# Swapping interface residues in a minibinder against a ketosteroid isomerase-related protein

The target is a ketosteroid isomerase-related protein from Actinomycetes.

Target sequence: MNREHLSPRELAETFFEALEKRDIALIEPHLTNDVVEIIPFSNTGTTEPFYTFTGKAQVMGYLDTIVTNFSRVVLNNKRYTVADGETSVFVQAEGDLVQAGTGAPYLNTYVFKFEIRNGQIAHIDEYANKIAYSLLAGLPIGLR

Starting minibinder: SKIDRIAELVKEAAPGADKERVARLLAFGQVLLEQIRDSNEFPFFASMLASQLASFVKDPEKAEALKRAIEEELRR

The two are predicted to dock like this:
Amino acid sequence: MNREHLSPRELAETFFEALEKRDIALIEPHLTNDVVEIIPFSNTGTTEPFYTFTGKAQVMGYLDTIVTNFSRVVLNNKRYTVADGETSVFVQAEGDLVQAGTGAPYLNTYVFKFEIRNGQIAHIDEYANKIAYSLLAGLPIGLR
Amino acid sequence: SKIDRIAELVKEAAPGADKERVARLLAFGQVLLEQIRDSNEFPFFASMLASQLASFVKDPEKAEALKRAIEEELRR
Repeated sequence: MNREHLSPRELAETFFEALEKRDIALIEPHLTNDVVEIIPFSNTGTTEPFYTFTGKAQVMGYLDTIVTNFSRVVLNNKRYTVADGETSVFVQAEGDLVQAGTGAPYLNTYVFKFEIRNGQIAHIDEYANKIAYSLLAGLPIGLR
Repeated sequence: SKIDRIAELVKEAAPGADKERVARLLAFGQVLLEQIRDSNEFPFFASMLASQLASFVKDPEKAEALKRAIEEELRR
């Protein structure tokens, strides 16, 4: 059939496929050159700093660190909500990851928001339970 | 720049390293320096980045030396 673009849902599915197969090259052509990924919740529990990756090189660098630091990346029970006239996709899922080197399990709950422009992902928000990550990483939970 | 110095350390220690993967890791390093340099998370991610870059070196002793050099550069 004469499909010019992946659907918003298919773009989100490809993003998770790239992570789960630990082959981030699969998603690279589907990102805009000016793509942004934001991780709005700090690992320390403060409102600052936010982690912002601006541009395809930085976003791909962040994804590289995920697949390098985790020997298994699996997201279960993915629930997709397409919104905003098919320009946004929300995905709720449960993460079942394994830390490379240690074999430590890392369970989390995620919400991703993808914004689509001209058949490509232009923006990603990644929300997770940062207490779970901080306990895995041995980071101080720094609220006073 | 610190990223330029780290790139030279990697080039010297691992001349056959995958250039695209090195570039991606250096781009991640730039985010660390710009956004979380003063955070108590920085030592953890700096060490992680240094380990990933050092993994291009097969000799364990040389890999550890590269890791420490990168960590020192990130800390300055």

All structures and binding effects here are computed rather than measured.

## 1. E20K+R24N

The starting design is our first reference. Its Glu20 has no steady partner, while Arg24, also on helix 2, lies against target Ile24 and Met60 and forms a salt bridge with Asp64. When E20K+R24N is introduced, predicted binding is greatly improved, and this mutant becomes the reference.

Lys20 pairs with target Glu28, Asn24 keeps the Met60 contact, and binder Gln52 gains hydrogen bonds to target Asp64 and Thr68. Replacing an acid with a base near Glu28 plausibly helps, though the swaps share the credit.

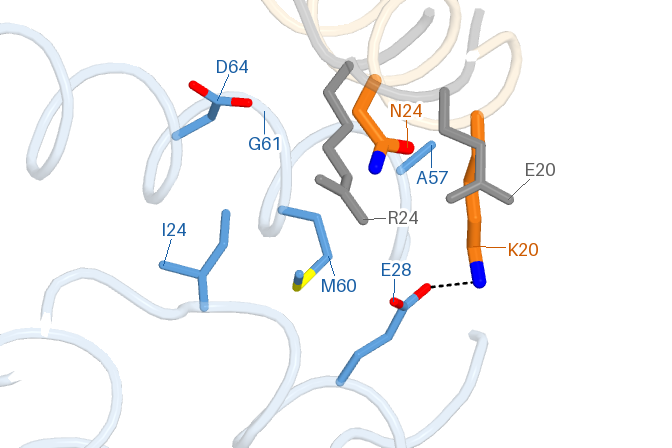
E20K+R24N near target Ile24, Glu28, Met60 and Asp64, with old side chains gray, new ones orange and target residues blue. Each close-up shows one of several predicted models, with close polar atoms joined by dashes; the discussion ignores those that don't recur across predictions.

## 2. N24W+F45I

Binder Asn24 touches target Met60, and Phe45 on helix 3 rests against target Tyr51 and Tyr133. The model suggests that N24W+F45I leaves affinity about where it was, so the reference stands.

Trp24 spreads across target Ile24, Glu28, Ala57 and Met60, whereas Ile45 only grazes Tyr133. A gain may offset a loss, or neither swap may matter much.

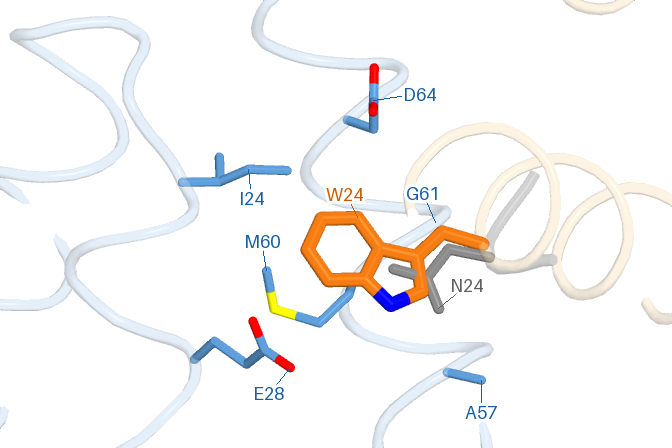
N24W beside target Ile24, Glu28, Ala57 and Met60.

## 3. M48F

Met48, on binder helix 3, sits against target Asn69. If M48F is applied, binding is predicted to go down, so methionine stays.

The ring reaches target Thr65 and Thr68 as well as Asn69, but binder Phe44 loses target Ala137 and binder Phe45 loses target Tyr133. A rigid ring probably fits less easily than flexible methionine and disturbs packing further along the helix.

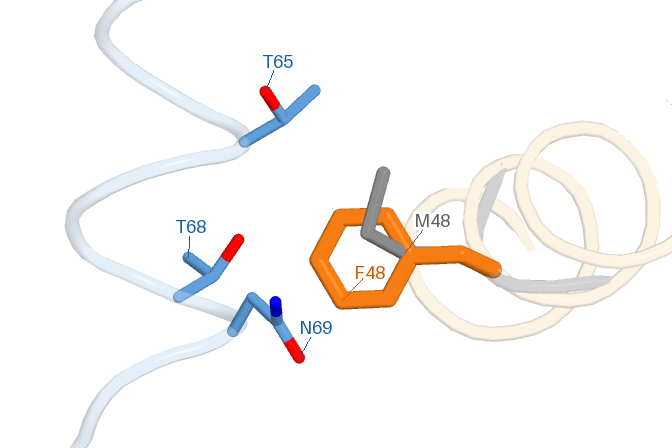
M48F beside target Thr65, Thr68 and Asn69.

## 4. A27M

Ala27, on binder helix 2, nestles against target Ala57 and Gln58. The binder with A27M is expected to bind far less avidly than the reference, and the swap is dropped.

Met27 retains only the Gln58 contact, and binder Asn24 shifts from target Met60 to Ala57. The helices likely approach too closely here to admit a long side chain.

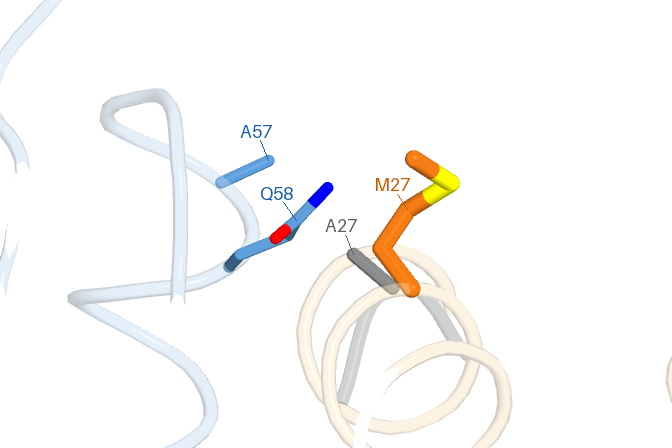
A27M next to target Ala57 and Gln58.

## 5. L25D+Q52L

Binder Leu25 on helix 2 touches target Asp64. Gln52 on helix 3 hydrogen-bonds to target Asp64 and Thr68 and contacts Thr65. Adding L25D+Q52L should make modelled binding much weaker, so neither swap is kept.

Asp25 puts a negative charge beside target Asp64, and Leu52 touches that same acid without being able to hydrogen-bond. Repulsion is a reasonable suspect, although its effect is not isolated.

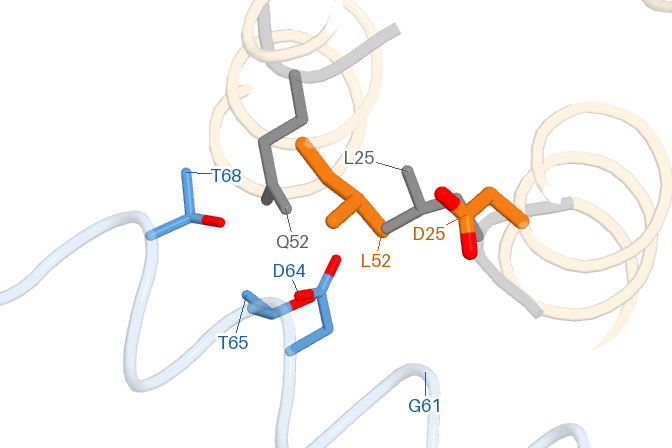
L25D+Q52L around target Gly61, Asp64, Thr65 and Thr68.

## 6. V31M+Q52R

Binder Val31 on helix 2 meets target Phe53 and Gln58, while binder Gln52 bonds to target Asp64 and Thr68. When V31M+Q52R is introduced, predicted binding is essentially unchanged, and the reference is retained.

Met31 extends to target Tyr51. Arg52 forms a salt bridge with target Asp64 as binder Arg21 loses its own, so the mutant may simply trade one ion pair for another.

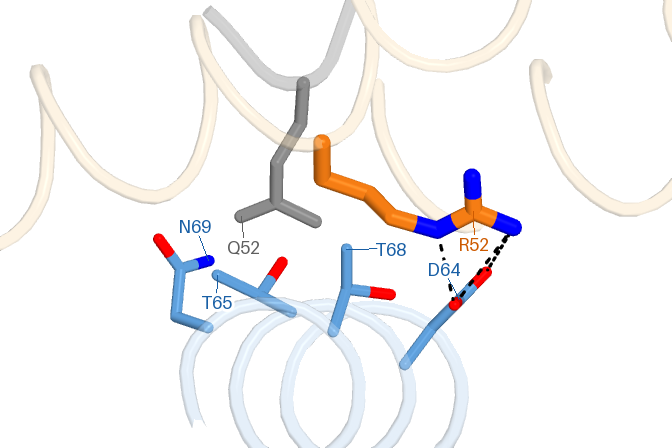
Q52R near target Asp64, Thr65, Thr68 and Asn69.

## 7. R21E+F45D

Binder Arg21 on helix 2 pairs with target Asp64, and binder Phe45 leans on target Tyr51 and Tyr133. The model suggests that R21E+F45D leaves affinity far lower than before, and both swaps are discarded.

The mutant cannot be placed reliably on the target, so there are no contacts to interpret. Glu21 could be repelled by Asp64, and Asp45 could be costly to strip of water beside aromatic rings.

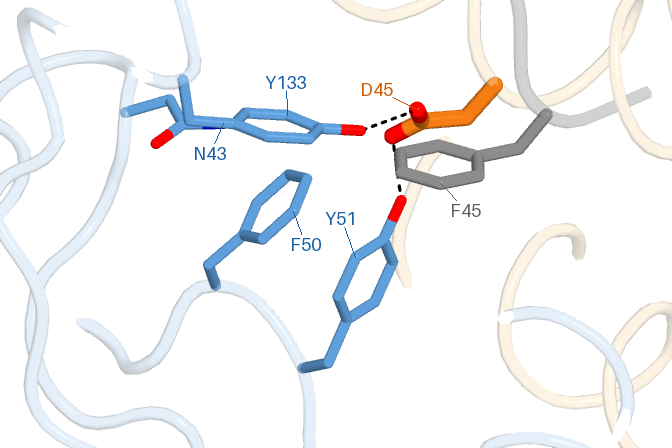
F45D near target Asn43, Phe50, Tyr51 and Tyr133.

## 8. L25R+E41W

Binder Leu25 touches target Asp64. Glu41 on helix 3 hydrogen-bonds to target Asn43 and contacts Thr44, Phe50 and Leu139. If L25R+E41W is applied, computed binding goes down, so the reference holds.

Arg25 bonds to target Asp64 and Thr68, but binder Gln52 loses its hydrogen bonds to them. Trp41 bonds to the backbone of target Asn43 and reaches Tyr133, Ser134 and Ala137. Arginine may merely take over existing partners, while tryptophan may suit this partly polar site less than glutamate does.

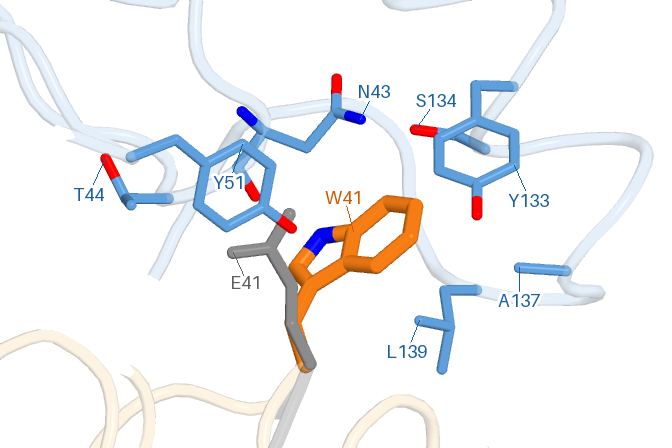
E41W among target Asn43, Tyr133, Ser134, Ala137 and Leu139.

## 9. F28Q+N40V

Phe28 on binder helix 2 sits among target Phe53, Gly61, Tyr62 and Thr65, and the binder's loop residue Asn40 touches target Pro140. With F28Q+N40V, the binder is expected to bind far less avidly than the reference, which stays.

No dependable binding arrangement emerges. Glycine leaves a hollow on a helix surface that a ring can fill, so losing Phe28 over Gly61 is a likely cause, though N40V may contribute.

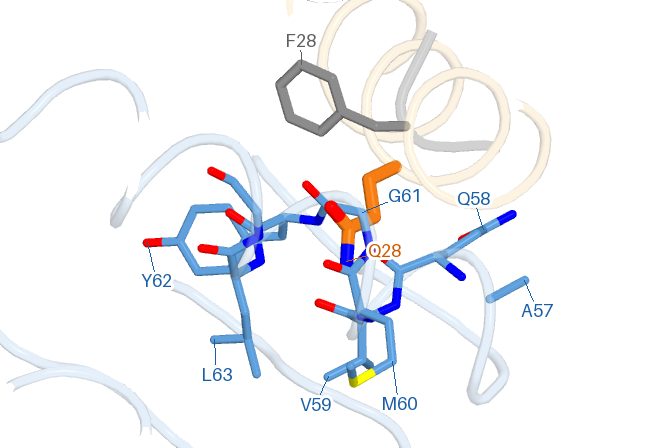
F28Q overlaid on the reference pose, near target Gln58, Gly61 and Tyr62.

## 10. R21A+F45V

Binder Arg21 forms a salt bridge with target Asp64, and binder Phe45 contacts target Tyr51 and Tyr133. Adding R21A+F45V should make predicted binding tighter, and this mutant becomes the reference.

Both smaller residues hardly reach their old partners. Binder Glu41 now lies against target Tyr51 and hydrogen-bonds to Tyr133, and binder Ser39 bonds to target Glu48. Removing the ring may give Glu41 room, but similar bonds appear in mutant 2 without a gain, so the contacts explain this only partly.

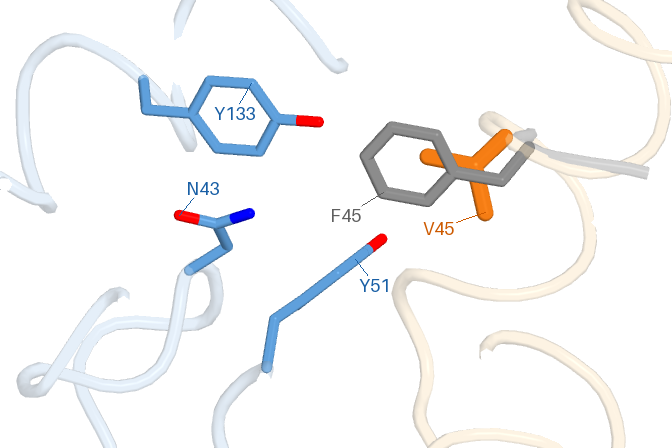
F45V near target Asn43, Tyr51 and Tyr133.

## 11. N24R+E41L

Binder Asn24 touches target Met60, while binder Glu41 now hydrogen-bonds to target Asn43, Tyr51 and Tyr133. When N24R+E41L is introduced, modelled binding is greatly weakened, and neither swap carries forward.

The binder's placement becomes uncertain. Leucine cannot make glutamate's side-chain hydrogen bonds, and Arg24 reverses part of mutant 1, so either swap could be responsible.

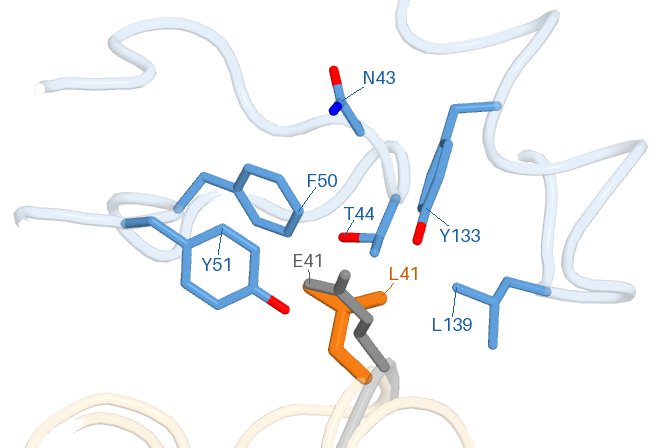
E41L among target Asn43, Phe50, Tyr51 and Tyr133.

## 12. Q52A

In this reference, binder Gln52 hydrogen-bonds to target Asp64, Thr68 and Asn69. The model suggests that Q52A leaves affinity higher than before, making this the new reference.

Ala52 simply rests on target Thr68. Meanwhile, binder Leu25 gains target Gly61, and binder Phe44 gains target Tyr133 and Leu136. Glutamine's bonds may scarcely repay the cost of ordering it and displacing water, while alanine may let the neighboring hydrophobic residues settle closer.

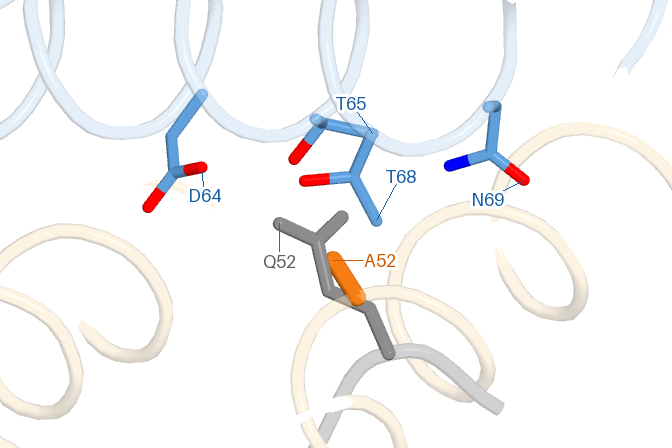
Q52A beside target Asp64, Thr65, Thr68 and Asn69.

## 13. A21R+N40P

Binder Ala21 only brushes target Asp64, and binder Asn40 now touches target Leu139. If A21R+N40P is applied, binding is predicted to stay roughly flat, so the reference is unchanged.

Arg21 restores the Asp64 salt bridge, and Pro40 contacts target Thr44. That bridge seems to be worth little, unless the proline masks its benefit.

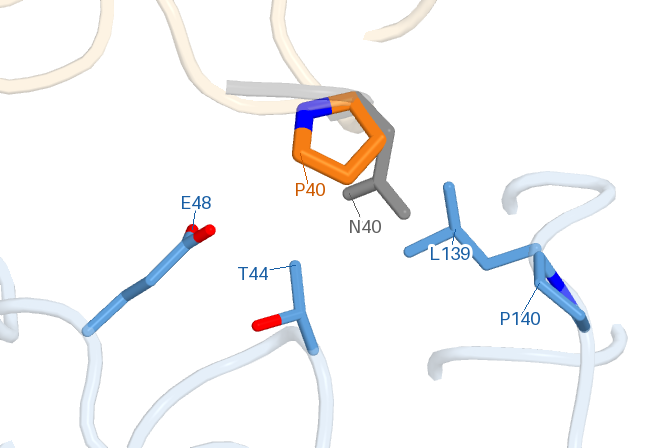
N40P near target Thr44, Glu48, Leu139 and Pro140.

## 14. F28E+A52S

Binder Phe28 occupies the patch formed by target Phe53, Gly61, Tyr62 and Thr65, and binder Ala52 touches target Thr68. The binder with F28E+A52S is expected to bind far less avidly than the reference and is set aside.

It docks differently, with binder Glu28 hydrogen-bonding to target Thr44, and Ser52 to the backbone of target Phe50 and Thr52. The original arrangement probably cannot accommodate a charge in place of the ring, though the serine's role is not separated.

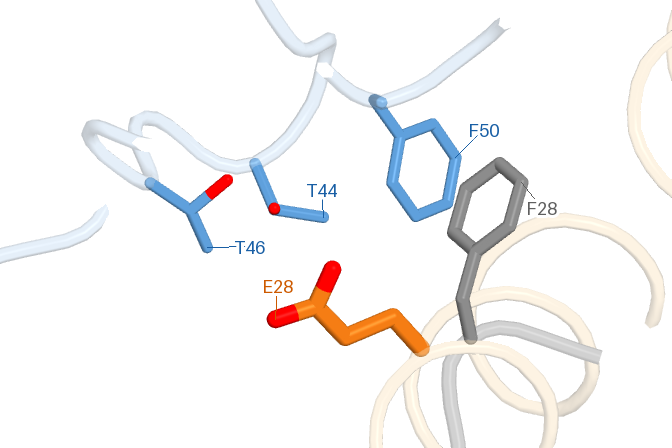
F28E near target Thr44, Thr46 and Phe50, with the reference binder overlaid on the mutant's pose.

## 15. L25E+E41D

Binder Leu25 covers target Gly61 and Asp64, and binder Glu41 bonds to target Asn43, Tyr51 and Tyr133. Adding L25E+E41D should make computed binding much weaker, so both are dropped.

The model finds no convincing complex. Glu25 would bring an acid toward Asp64, as Asp25 does in mutant 5, and Asp41 may be too short to reach glutamate's partners.

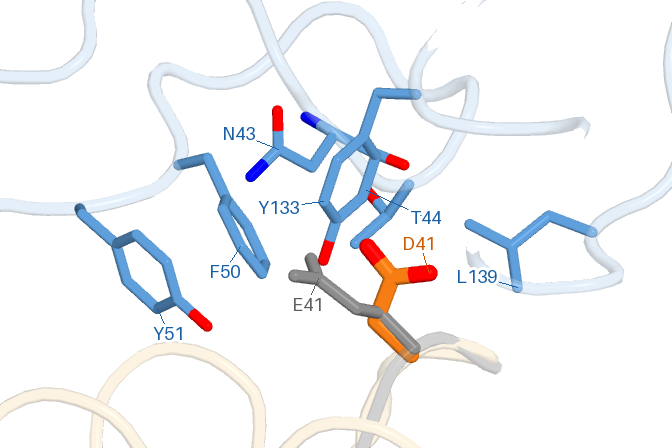
E41D overlaid on the reference pose, near target Asn43, Tyr51 and Tyr133.

## 16. A27D+M48Q

Binder Ala27 abuts target Ala57 and Gln58, while binder Met48 contacts target Asn69 and bonds to it through the backbone. When A27D+M48Q is introduced, predicted binding is sharply weakened, and the reference stays.

Both new residues keep the same partners, so the contacts do not explain the loss. One possibility is the cost of burying polar groups, especially a charge at the snug position 27.

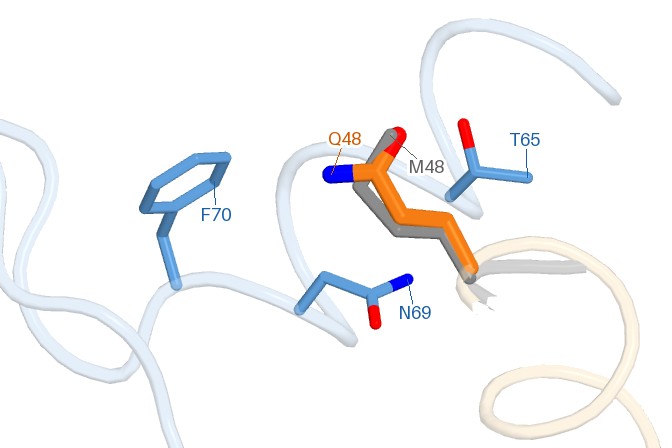
M48Q beside target Thr65, Asn69 and Phe70.

## 17. E41L+L49Q

Binder Glu41 bonds to target Asn43, Tyr51 and Tyr133, while Leu49, further along binder helix 3, just grazes target Thr65. The model suggests that E41L+L49Q leaves affinity far lower than before, so neither is kept.

There is no trustworthy docked structure. Mutant 11 shares E41L and behaves alike, which points toward the lost glutamate without isolating it.

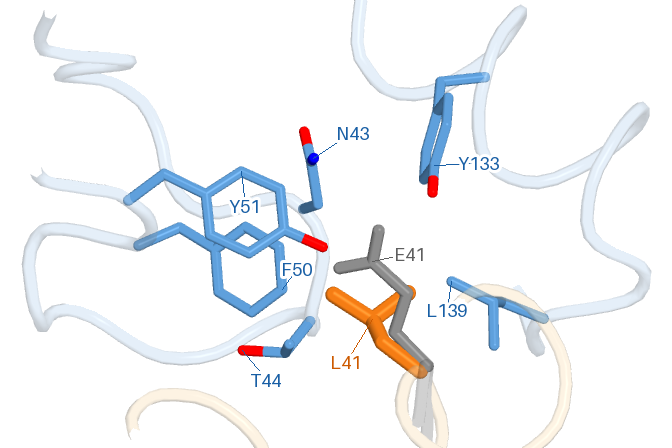
E41L overlaid on the reference pose, near target Asn43, Tyr51, Tyr133 and Leu139.

## 18. N24W+Q35L

Binder Asn24 touches target Ala57 and Met60, and Gln35 on helix 2 hydrogen-bonds to the backbone of target Thr52, in a strand. If N24W+Q35L is applied, binding is predicted to fall steeply, and the reference holds.

The binding geometry is unresolved. Since N24W is tolerated in mutant 2, albeit in another background, suspicion falls on Leu35, whose side chain cannot bond to the strand.

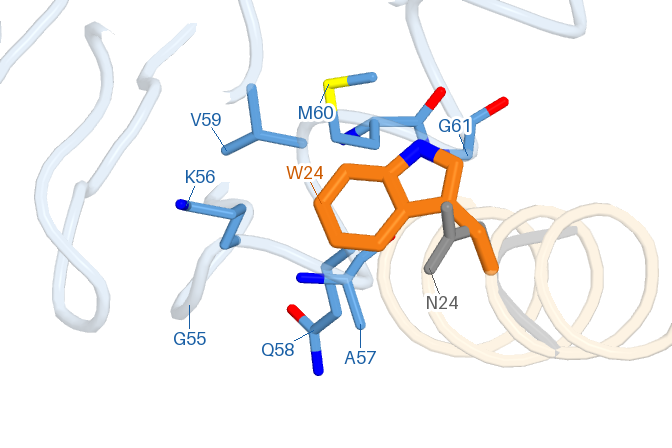
N24W overlaid on the reference pose, near target Lys56, Ala57 and Met60.

## 19. L49N

Binder Leu49 makes only glancing contact with target Thr65. The binder with L49N is expected to bind about as avidly as the reference, so leucine stays.

Asn49 likewise hardly reaches Thr65, suggesting a peripheral position. This tolerance of a polar residue also makes E41L the likelier culprit in mutant 17.

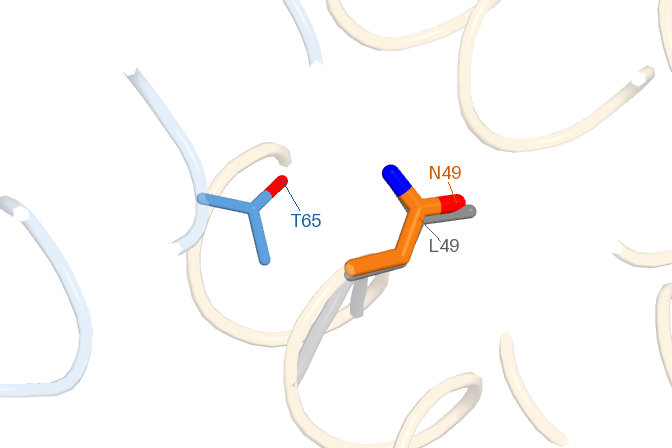
L49N next to target Thr65.

## What this target wants from a binder

The top-ranked design carries E20K+R21A+R24N+F45V+Q52A and is predicted to bind far better than the start, with a confidently modelled interface.

Final sequence: SKIDRIAELVKEAAPGADKKAVANLLAFGQVLLEQIRDSNEFPFVASMLASALASFVKDPEKAEALKRAIEEELRR

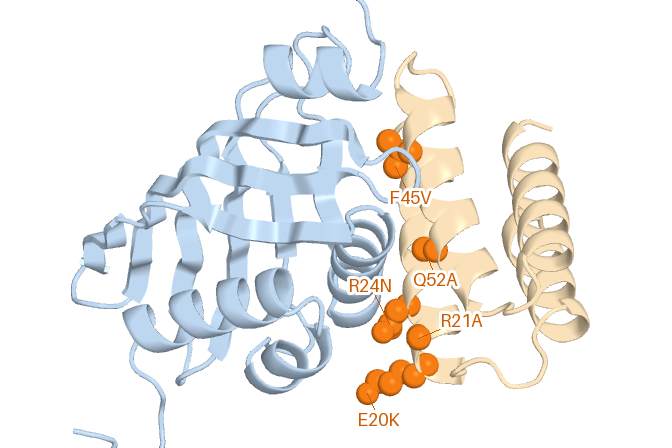
The whole final complex, with the target pale blue, the binder pale orange and side chains that differ from the start as orange spheres.

On binder helix 2, the predictions favor an aromatic Phe28 over target Gly61, a small Ala27 against target Ala57 and Gln58, and a nonpolar Leu25. Polar contacts flank this core: binder Lys20 pairs with target Glu28, in a design that also has the compact Asn24, and binder Gln35 bonds to the backbone of target Thr52.

On helix 3, they favor Glu41 for its hydrogen bonds to target Asn43, Tyr51 and Tyr133, flexible Met48 over a ring, and alanine over glutamine at 52. Binder Phe44 packs against target Tyr133, Leu136 and Ala137 but is never varied. Smaller residues at binder positions 21 and 45 are favored as a pair, and position 49 tolerates asparagine.

The predictions argue against bulk at binder position 27, polar residues at 28, hydrophobic replacements at 35 or 41, and acids facing target Asp64. Much of this rests on paired swaps, with the cleanest evidence coming from the single swaps at 27, 48, 49 and 52.